# Side-chain replacements in a minibinder against a TIM-barrel protein

The target is a TIM-barrel domain-containing protein from Pseudomonadota.

Target sequence, possibly one domain of the full protein: MSDSAVQFSVELKTVLEHEDRDHIFAPALALFPSALAKDITTFPLCNTNQITMEYLKTTRDCAPKNCYCAVFALDPFIDWKEFSALLLAAEFHGICNFPTIPSFDEVETNALAASDYSYEMELQRIKSFAGNQFEMLILYSSRNQFELCTKIIDEGTIHHCHVDRVADFSSC

Starting binder sequence: NYEKAEPFFRLQVRALIKRFDLSPEEAAEFEKEFEKELEKFMKKLDSDPSADEIREFANEFYEGLWKLLEWVLEKRQ

This is the structural model for those sequences.
Amino acid sequence: MSDSAVQFSVELKTVLEHEDRDHIFAPALALFPSALAKDITTFPLCNTNQITMEYLKTTRDCAPKNCYCAVFALDPFIDWKEFSALLLAAEFHGICNFPTIPSFDEVETNALAASDYSYEMELQRIKSFAGNQFEMLILYSSRNQFELCTKIIDEGTIHHCHVDRVADFSSC
Amino acid sequence: NYEKAEPFFRLQVRALIKRFDLSPEEAAEFEKEFEKELEKFMKKLDSDPSADEIREFANEFYEGLWKLLEWVLEKRQ
Repeated sequence: MSDSAVQFSVELKTVLEHEDRDHIFAPALALFPSALAKDITTFPLCNTNQITMEYLKTTRDCAPKNCYCAVFALDPFIDWKEFSALLLAAEFHGICNFPTIPSFDEVETNALAASDYSYEMELQRIKSFAGNQFEMLILYSSRNQFELCTKIIDEGTIHHCHVDRVADFSSC
Repeated sequence: NYEKAEPFFRLQVRALIKRFDLSPEEAAEFEKEFEKELEKFMKKLDSDPSADEIREFANEFYEGLWKLLEWVLEKRQ
């Protein structure tokens, strides 16, 4: 497996300036102080999928190669058909599970699973949303999560990245 | 399935308190206002809103919580 660099990005046009890495496109990160943005978007402090959809509705930029759109798979409020259509119109080839359950500790993860907010559910939903249309960049944080991912998503084009290895969008 | 989202929000607030290292006093203040915002949001969902309205209400809820966290963090100055 390649150990390619992975970075968050908040604008599609700037992804072309860094073709040496994979990008997770997450425009919600631009709304917050850069030192806090990743933590803030992990919590219910903004509607990350809706922000992405509004970006895609209002810009004419297309996704470069190796750009994965961040998708909060457990979002209970989003119109998934509309989201898919916007991604395809913007020429995305891939998606990524962000925000993601791997960002929480084991105690919190177990408690969330009791309410149907498990990493397994996140993987099933991202797999279903990807269908035959999108490659997947899957975030994980533990060996058990990595193994679960390889079990649930066992074919197609998939890449894995540890949550702690994704560079912040302002670090360059 | 808005009822299933409520436990998710509560657990995330607890993790937020830990992640931002809120003092017991700050955490109590945040949780008090979170409960008010959540109750307001859930009542709006009981009115059988359209999909666009649901997204608008969710955005209002999220913005309310962000403003609250922002205010708590600014008091530390």

No experimental data stand behind the structures or binding outcomes described here; all are computed predictions.

Design 1. There is reason to expect that replacing Phe8 with Asp, in the binder's first helix, makes binding to the target weaker. In the starting design, the phenyl ring packs against the target's Phe72, Leu112 and Tyr117. With aspartate, the binder cannot be placed reliably on the target, so there are no new contacts to compare. A likely explanation is that a carboxylate gives up favorable interactions with water and gains little from these largely nonpolar neighbors. The starting design remains the parent sequence, against which each replacement is judged.

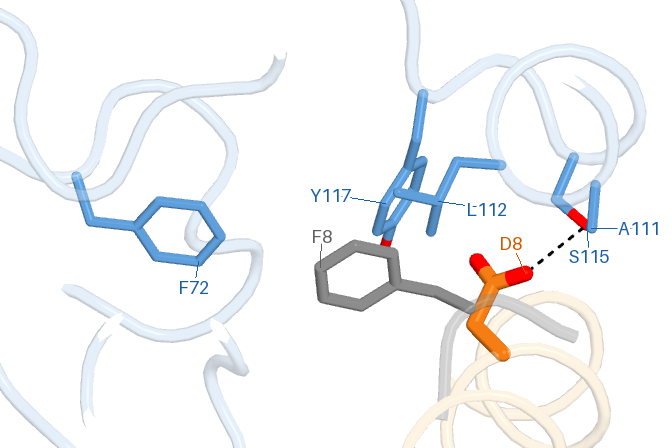
Phe8 to Asp, with the old side chain in gray, the new one in orange, and target residues Phe72, Ala111, Leu112, Ser115 and Tyr117 in blue. In every panel, a dashed line is a polar contact in that particular model; some don't hold up in repeat predictions, and the text doesn't count them.

Design 2. In the Phe8 to Val variant, the predicted interaction with the target is greatly strengthened. Of the phenyl ring's three target partners, valine keeps only Tyr117. Elsewhere, the binder's Gln12 gains a hydrogen bond to that same tyrosine, its Arg55 packs against the target's Phe77, and its Trp66 reaches the target's Leu45, while its Phe20 loses the target's Leu36. The smaller side chain may keep the site nonpolar while allowing the helices to settle better against the target. On this reading, how much one residue touches matters less than how the whole binder sits. Val8 enters the parent sequence.

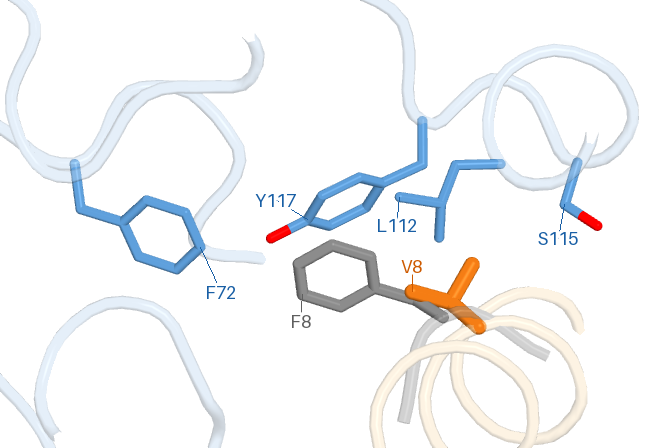
Phe8 to Val, shown with target residues Phe72, Leu112, Ser115 and Tyr117.

Design 3. Grafting Ala5 to Val onto the parent sequence greatly loosens its predicted grip on the target. Ala5, in the first helix, has no lasting target contact, whereas valine packs against the target's Phe77. The binder's third helix also gains contacts, Leu65 and Leu69 with the target's Leu45 and Trp66 with its Leu31. The first helix, however, loses packing at Phe9, Leu16 and Arg19, against the target's Pro44, Leu45 and Asp39 respectively. This pattern suggests that the added bulk tilts the binder away from its established contacts. Ala5 is retained.

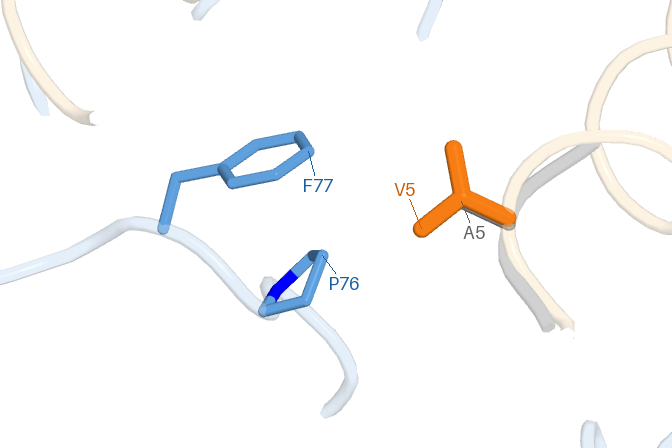
Ala5 to Val, shown with target residues Pro76 and Phe77.

Design 4. Replacing Val8 with Ile in the binder is expected to lower affinity for the target sharply. Valine packs against the target's Tyr117, but the isoleucine variant has no dependable bound arrangement. Both side chains are nonpolar and branch at the beta carbon, and isoleucine is only one methylene larger. Size alone is an incomplete explanation, because the still larger phenylalanine does fit against the target, though with weaker predicted binding than valine. The site appears sensitive to exact shape as well as polarity. Val8 stays.

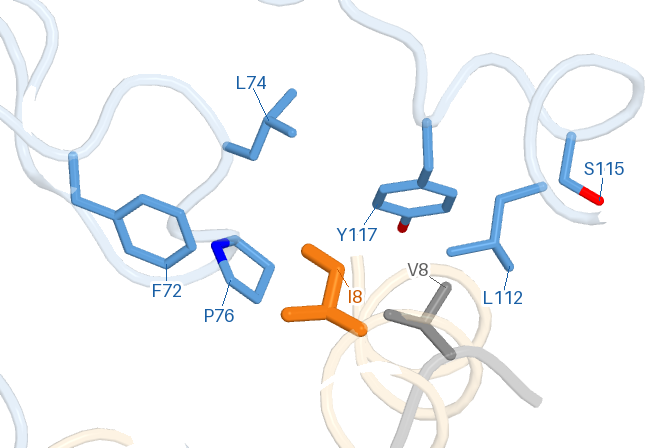
Val8 to Ile, shown with target residues Phe72, Leu74, Pro76, Leu112, Ser115 and Tyr117.

Design 5. There is reason to expect that replacing Arg55 with Tyr makes binding much weaker. From the binder's third helix, Arg55 packs against the target's loop residue Phe77 and forms a hydrogen bond to its backbone. With tyrosine, the model finds no convincing placement for the binder. Arginine is long and flexible enough to lie along a ring while presenting a polar tip to the main chain, and a rigid phenol probably cannot do both. The parent sequence keeps Arg55.

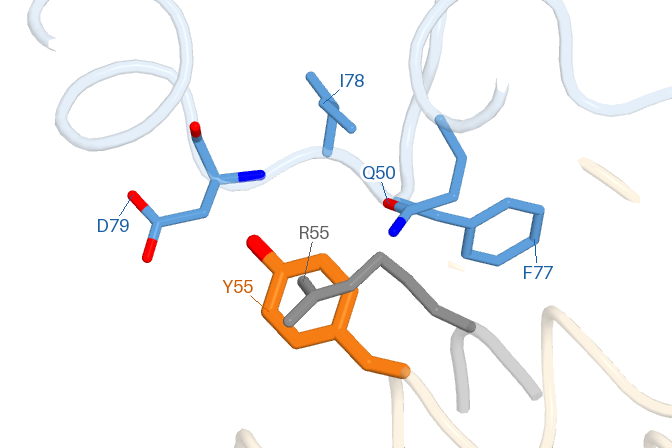
Arg55 to Tyr, shown with target residues Gln50, Phe77, Ile78 and Asp79.

Design 6. In the Tyr2 to Phe variant, the modelled interaction is greatly weakened. Either ring, at the start of the binder's first helix, packs against the target's Phe77, so the differences lie elsewhere. The binder's Gln12 loses its hydrogen bond to the target's Tyr117, and its Ala15 loses the target's Phe104 and Glu108. New packing of binder residues Val8, Gln12 and Phe20 against target residues Leu112, Phe43 and Leu36, respectively, evidently does not compensate. The helix seems to shift, but the contacts do not reveal why removing a hydroxyl should move it. Tyr2 is retained.

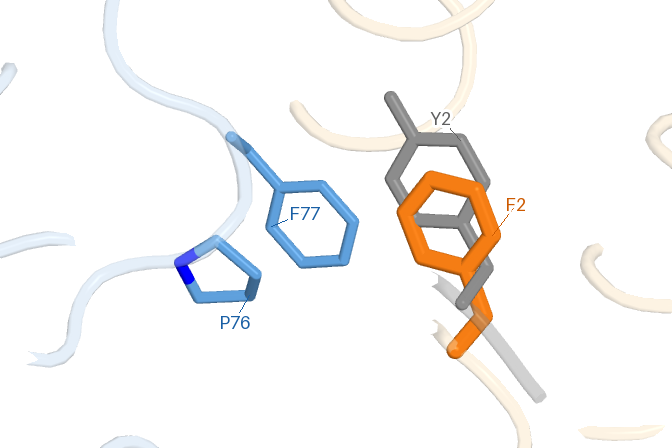
Tyr2 to Phe, shown with target residues Pro76 and Phe77.

Design 7. Introducing Trp66 to Glu into the parent sequence is predicted to loosen its grip considerably. The indole ring, on the third helix, covers a nonpolar patch formed by the target's Phe32, Ile40 and Leu45. Glutamate merely grazes the target's Leu45, Cys46 and Asn47. Binder residues Ala15, Arg19 and Phe20 also lose packing, against the target's Phe104, Asp39 and Phe43 respectively, although a few contacts appear elsewhere, including one between the binder's Arg55 and the target's Asp79. A smaller, charged side chain presumably cannot supply the hydrophobic burial that anchors this end of the interface. Trp66 stays.

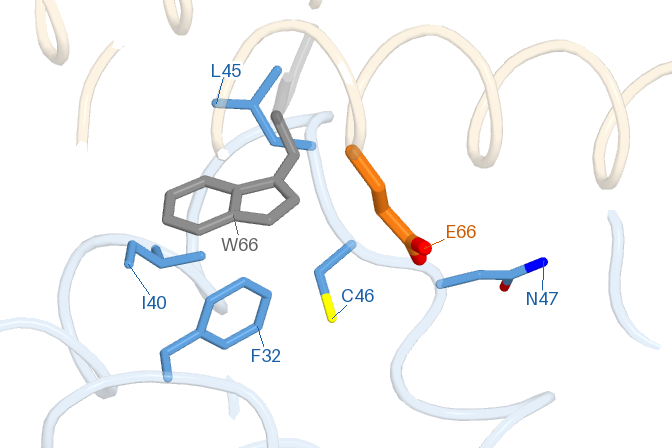
Trp66 to Glu, shown with target residues Phe32, Ile40, Leu45, Cys46 and Asn47.

Design 8. Replacing Gln12 with Met in the binder is expected to lower affinity substantially. Gln12, midway along the first helix, packs against the target's Pro44 and forms a hydrogen bond with its Tyr117. Methionine packs more widely, against the target's Phe43, Pro44, Phe104, Leu112 and Tyr117, but the hydrogen bond is gone. The binder's Phe20 regains the target's Leu36, while its Trp66 loses the target's Leu45. Even in these nonpolar surroundings, an amide that satisfies a polar partner appears to be worth more than extra packing. Gln12 is retained.

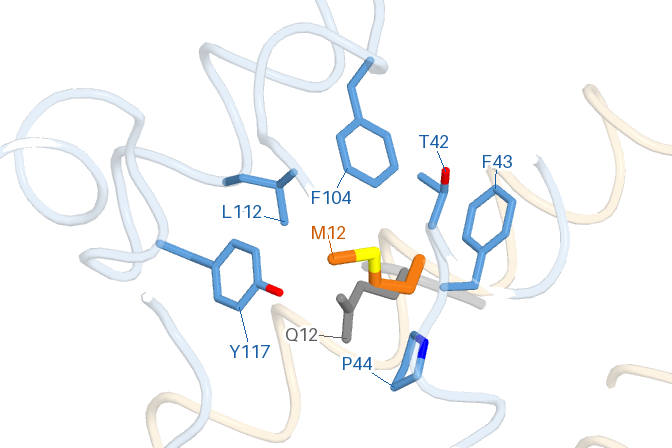
Gln12 to Met, shown with target residues Thr42, Phe43, Pro44, Phe104, Leu112 and Tyr117.

Design 9. There is reason to expect that replacing Tyr62 with Leu makes binding far weaker. From the third helix, Tyr62 lies along the target loop of Pro44, Leu45, Cys46 and Asn47 and also reaches the target's Phe77. The leucine variant yields no trustworthy model of the complex. Leucine is hydrophobic but lacks the flat ring and its hydroxyl, which suggests that nonpolar character alone is not enough to bridge these loop segments. The parent sequence is unchanged.

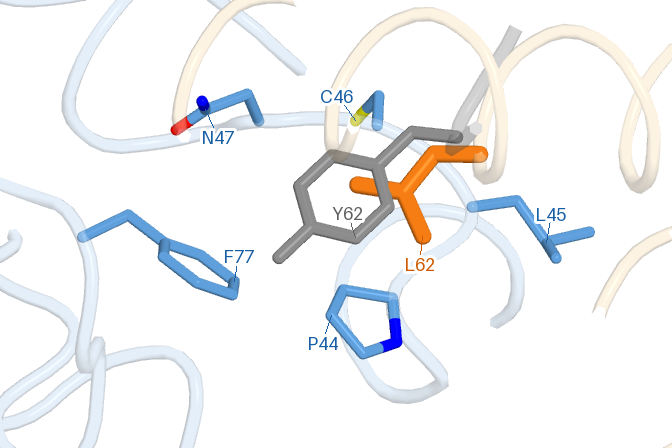
Tyr62 to Leu, shown with target residues Pro44, Leu45, Cys46, Asn47 and Phe77.

Design 10. In the Arg19 to Gln variant, the computed interaction is severely weakened. Arg19, late in the first helix, forms salt bridges with the target's Asp39 and Glu108 and a hydrogen bond to the backbone of its Ser103, while packing against its Asp39 and Phe43. With glutamine, the binder's position becomes uncertain. A shorter, neutral side chain can still form hydrogen bonds, but it cannot balance the two carboxylates and probably cannot span this network. Arg19 stays.

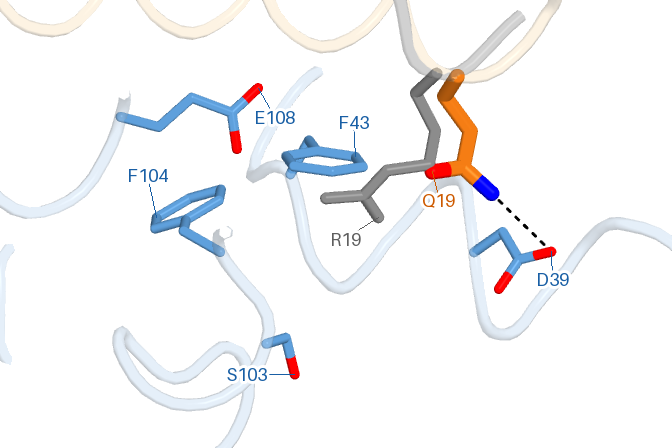
Arg19 to Gln, shown with target residues Asp39, Phe43, Ser103, Phe104 and Glu108.

Design 11. Grafting Tyr62 to Lys onto the parent sequence greatly loosens its predicted hold on the target. Tyrosine's packing against the target's Pro44 to Asn47 loop and Phe77 gives way to a complex that cannot be modelled with confidence. Lysine offers length and a charged tip where leucine offers compact hydrophobic bulk, and neither substitutes for tyrosine. The simplest inference covering both is that the site favors a broad aromatic face, although a role for the hydroxyl cannot be excluded. Tyr62 is retained.

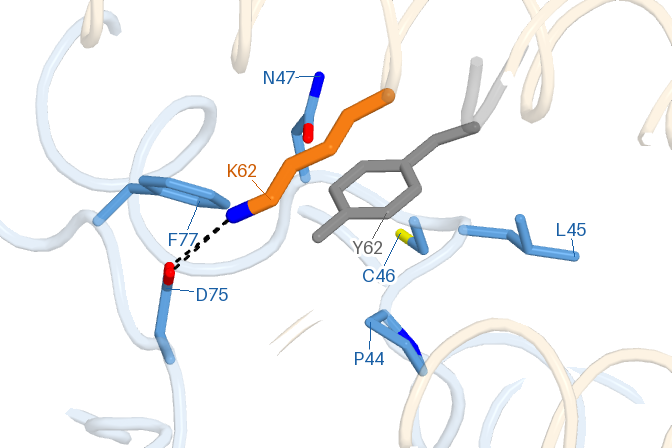
Tyr62 to Lys, shown with target residues Pro44, Leu45, Cys46, Asn47, Asp75 and Phe77.

Design 12. Replacing Ala15 with His in the binder is expected to lower affinity markedly. The alanine methyl group, on the first helix, packs against the target's Phe43, Phe104 and Glu108. No reliable bound structure emerges with histidine. When a side chain as short as alanine already touches several residues, the backbone must lie close to the target, and an imidazole ring probably has no room. Ala15 stays.

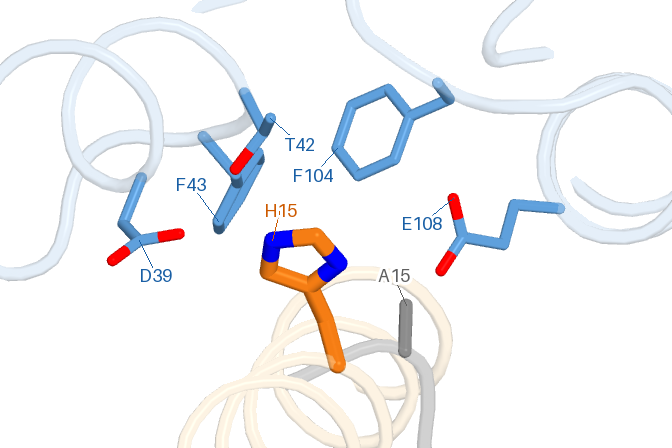
Ala15 to His, shown with target residues Asp39, Thr42, Phe43, Phe104 and Glu108.

Design 13. There is reason to expect that replacing Pro7 with Lys makes binding stronger. Both residues only brush the target's Ser115, and the one change elsewhere is that the binder's Tyr2 no longer packs against the target's Phe77. The contacts therefore do not account for the gain. Proline lacks the backbone NH used in helical hydrogen bonding, so lysine may give a more regular first helix, and its charge may also suit a target surface with several acidic residues. Lys7 joins Val8 in the parent sequence.

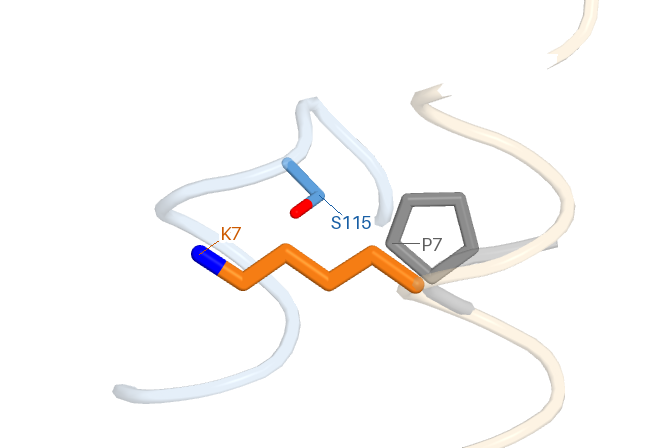
Pro7 to Lys, shown with target residue Ser115.

Design 14. In the Val13 to Ala variant, the predicted interaction is weakened. Neither side chain at this first-helix position makes a persistent contact with the target, so the interface offers no direct explanation. Valine may contribute to packing within the binder, helping to hold the neighboring Gln12 and Leu16 in place. Val13 is retained.

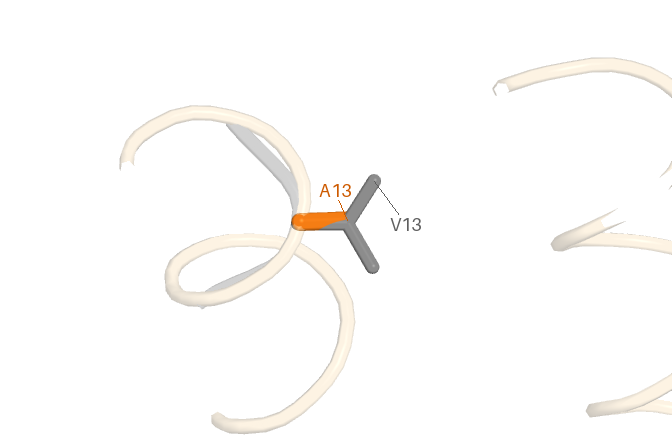
Val13 to Ala, with no target residue near enough to be shown.

Design 15. Grafting Leu11 to Ile onto the parent sequence leaves its predicted grip essentially unchanged. Both isomers pack from the first helix against Ala111 and Leu112, on a helix of the target. The binder's Lys18 loses its packing against the target's Glu108, at no evident cost. This site seems to accept either branching pattern in a nonpolar side chain of this size. With no advantage to the replacement, Leu11 stays.

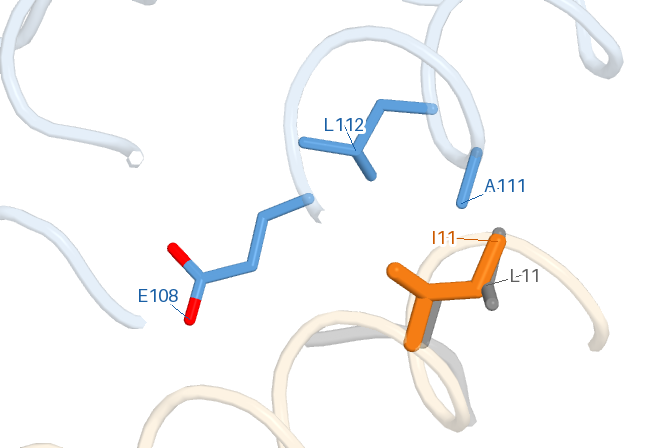
Leu11 to Ile, shown with target residues Glu108, Ala111 and Leu112.

The best design overall carries Phe8 to Val and Pro7 to Lys. It is predicted to bind far better than the starting design, and its interface is modelled with confidence.

Final binder sequence: NYEKAEKVFRLQVRALIKRFDLSPEEAAEFEKEFEKELEKFMKKLDSDPSADEIREFANEFYEGLWKLLEWVLEKRQ

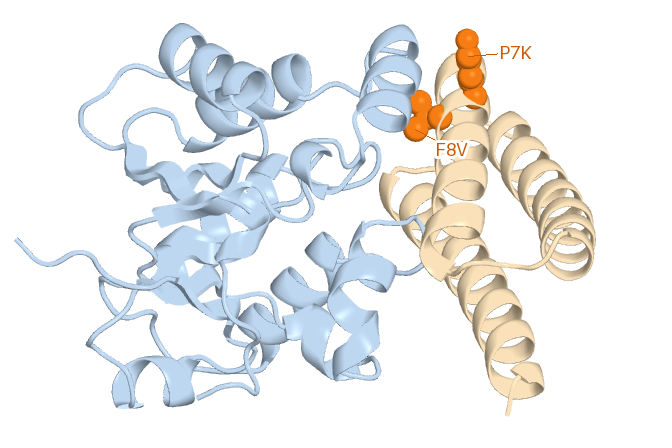
The whole final complex, with the target in pale blue, the binder in pale orange, and the side chains that differ from the start, Lys7 and Val8, as orange spheres.

The predictions favor a binder whose first and third helices carry most of the interface. On the first helix, they favor compact, nonpolar Val8 and hydrogen-bonding Gln12 against the target's Tyr117, small Ala15 against its Phe43 and Phe104, and positively charged Arg19 between its Asp39 and Glu108. Position 11 accepts leucine or isoleucine. On the third helix, they favor Arg55 at the target's Phe77, aromatic Tyr62 along its Pro44 to Asn47 loop, and Trp66 over its Phe32, Ile40 and Leu45. Tyr2, Lys7 and Val13 are also preferred, for reasons their own contacts do not show.

Other binder residues support the modelled interface but were not varied. Lys4 and Lys18 form salt bridges with acidic target residues, Phe9, Leu16 and Phe20 pack along the target stretch from Asp39 to Leu45, and Phe41, Ile54 and Ala58 gather around the target's Phe77.

The predictions disfavor added bulk at binder positions 5 and 15, anything tried other than valine at position 8, charged residues in place of the aromatic anchors, and giving up the polar interactions of Gln12, Arg19 or Arg55. Against this target, they favor a close fit with satisfied polar groups over additional packing alone.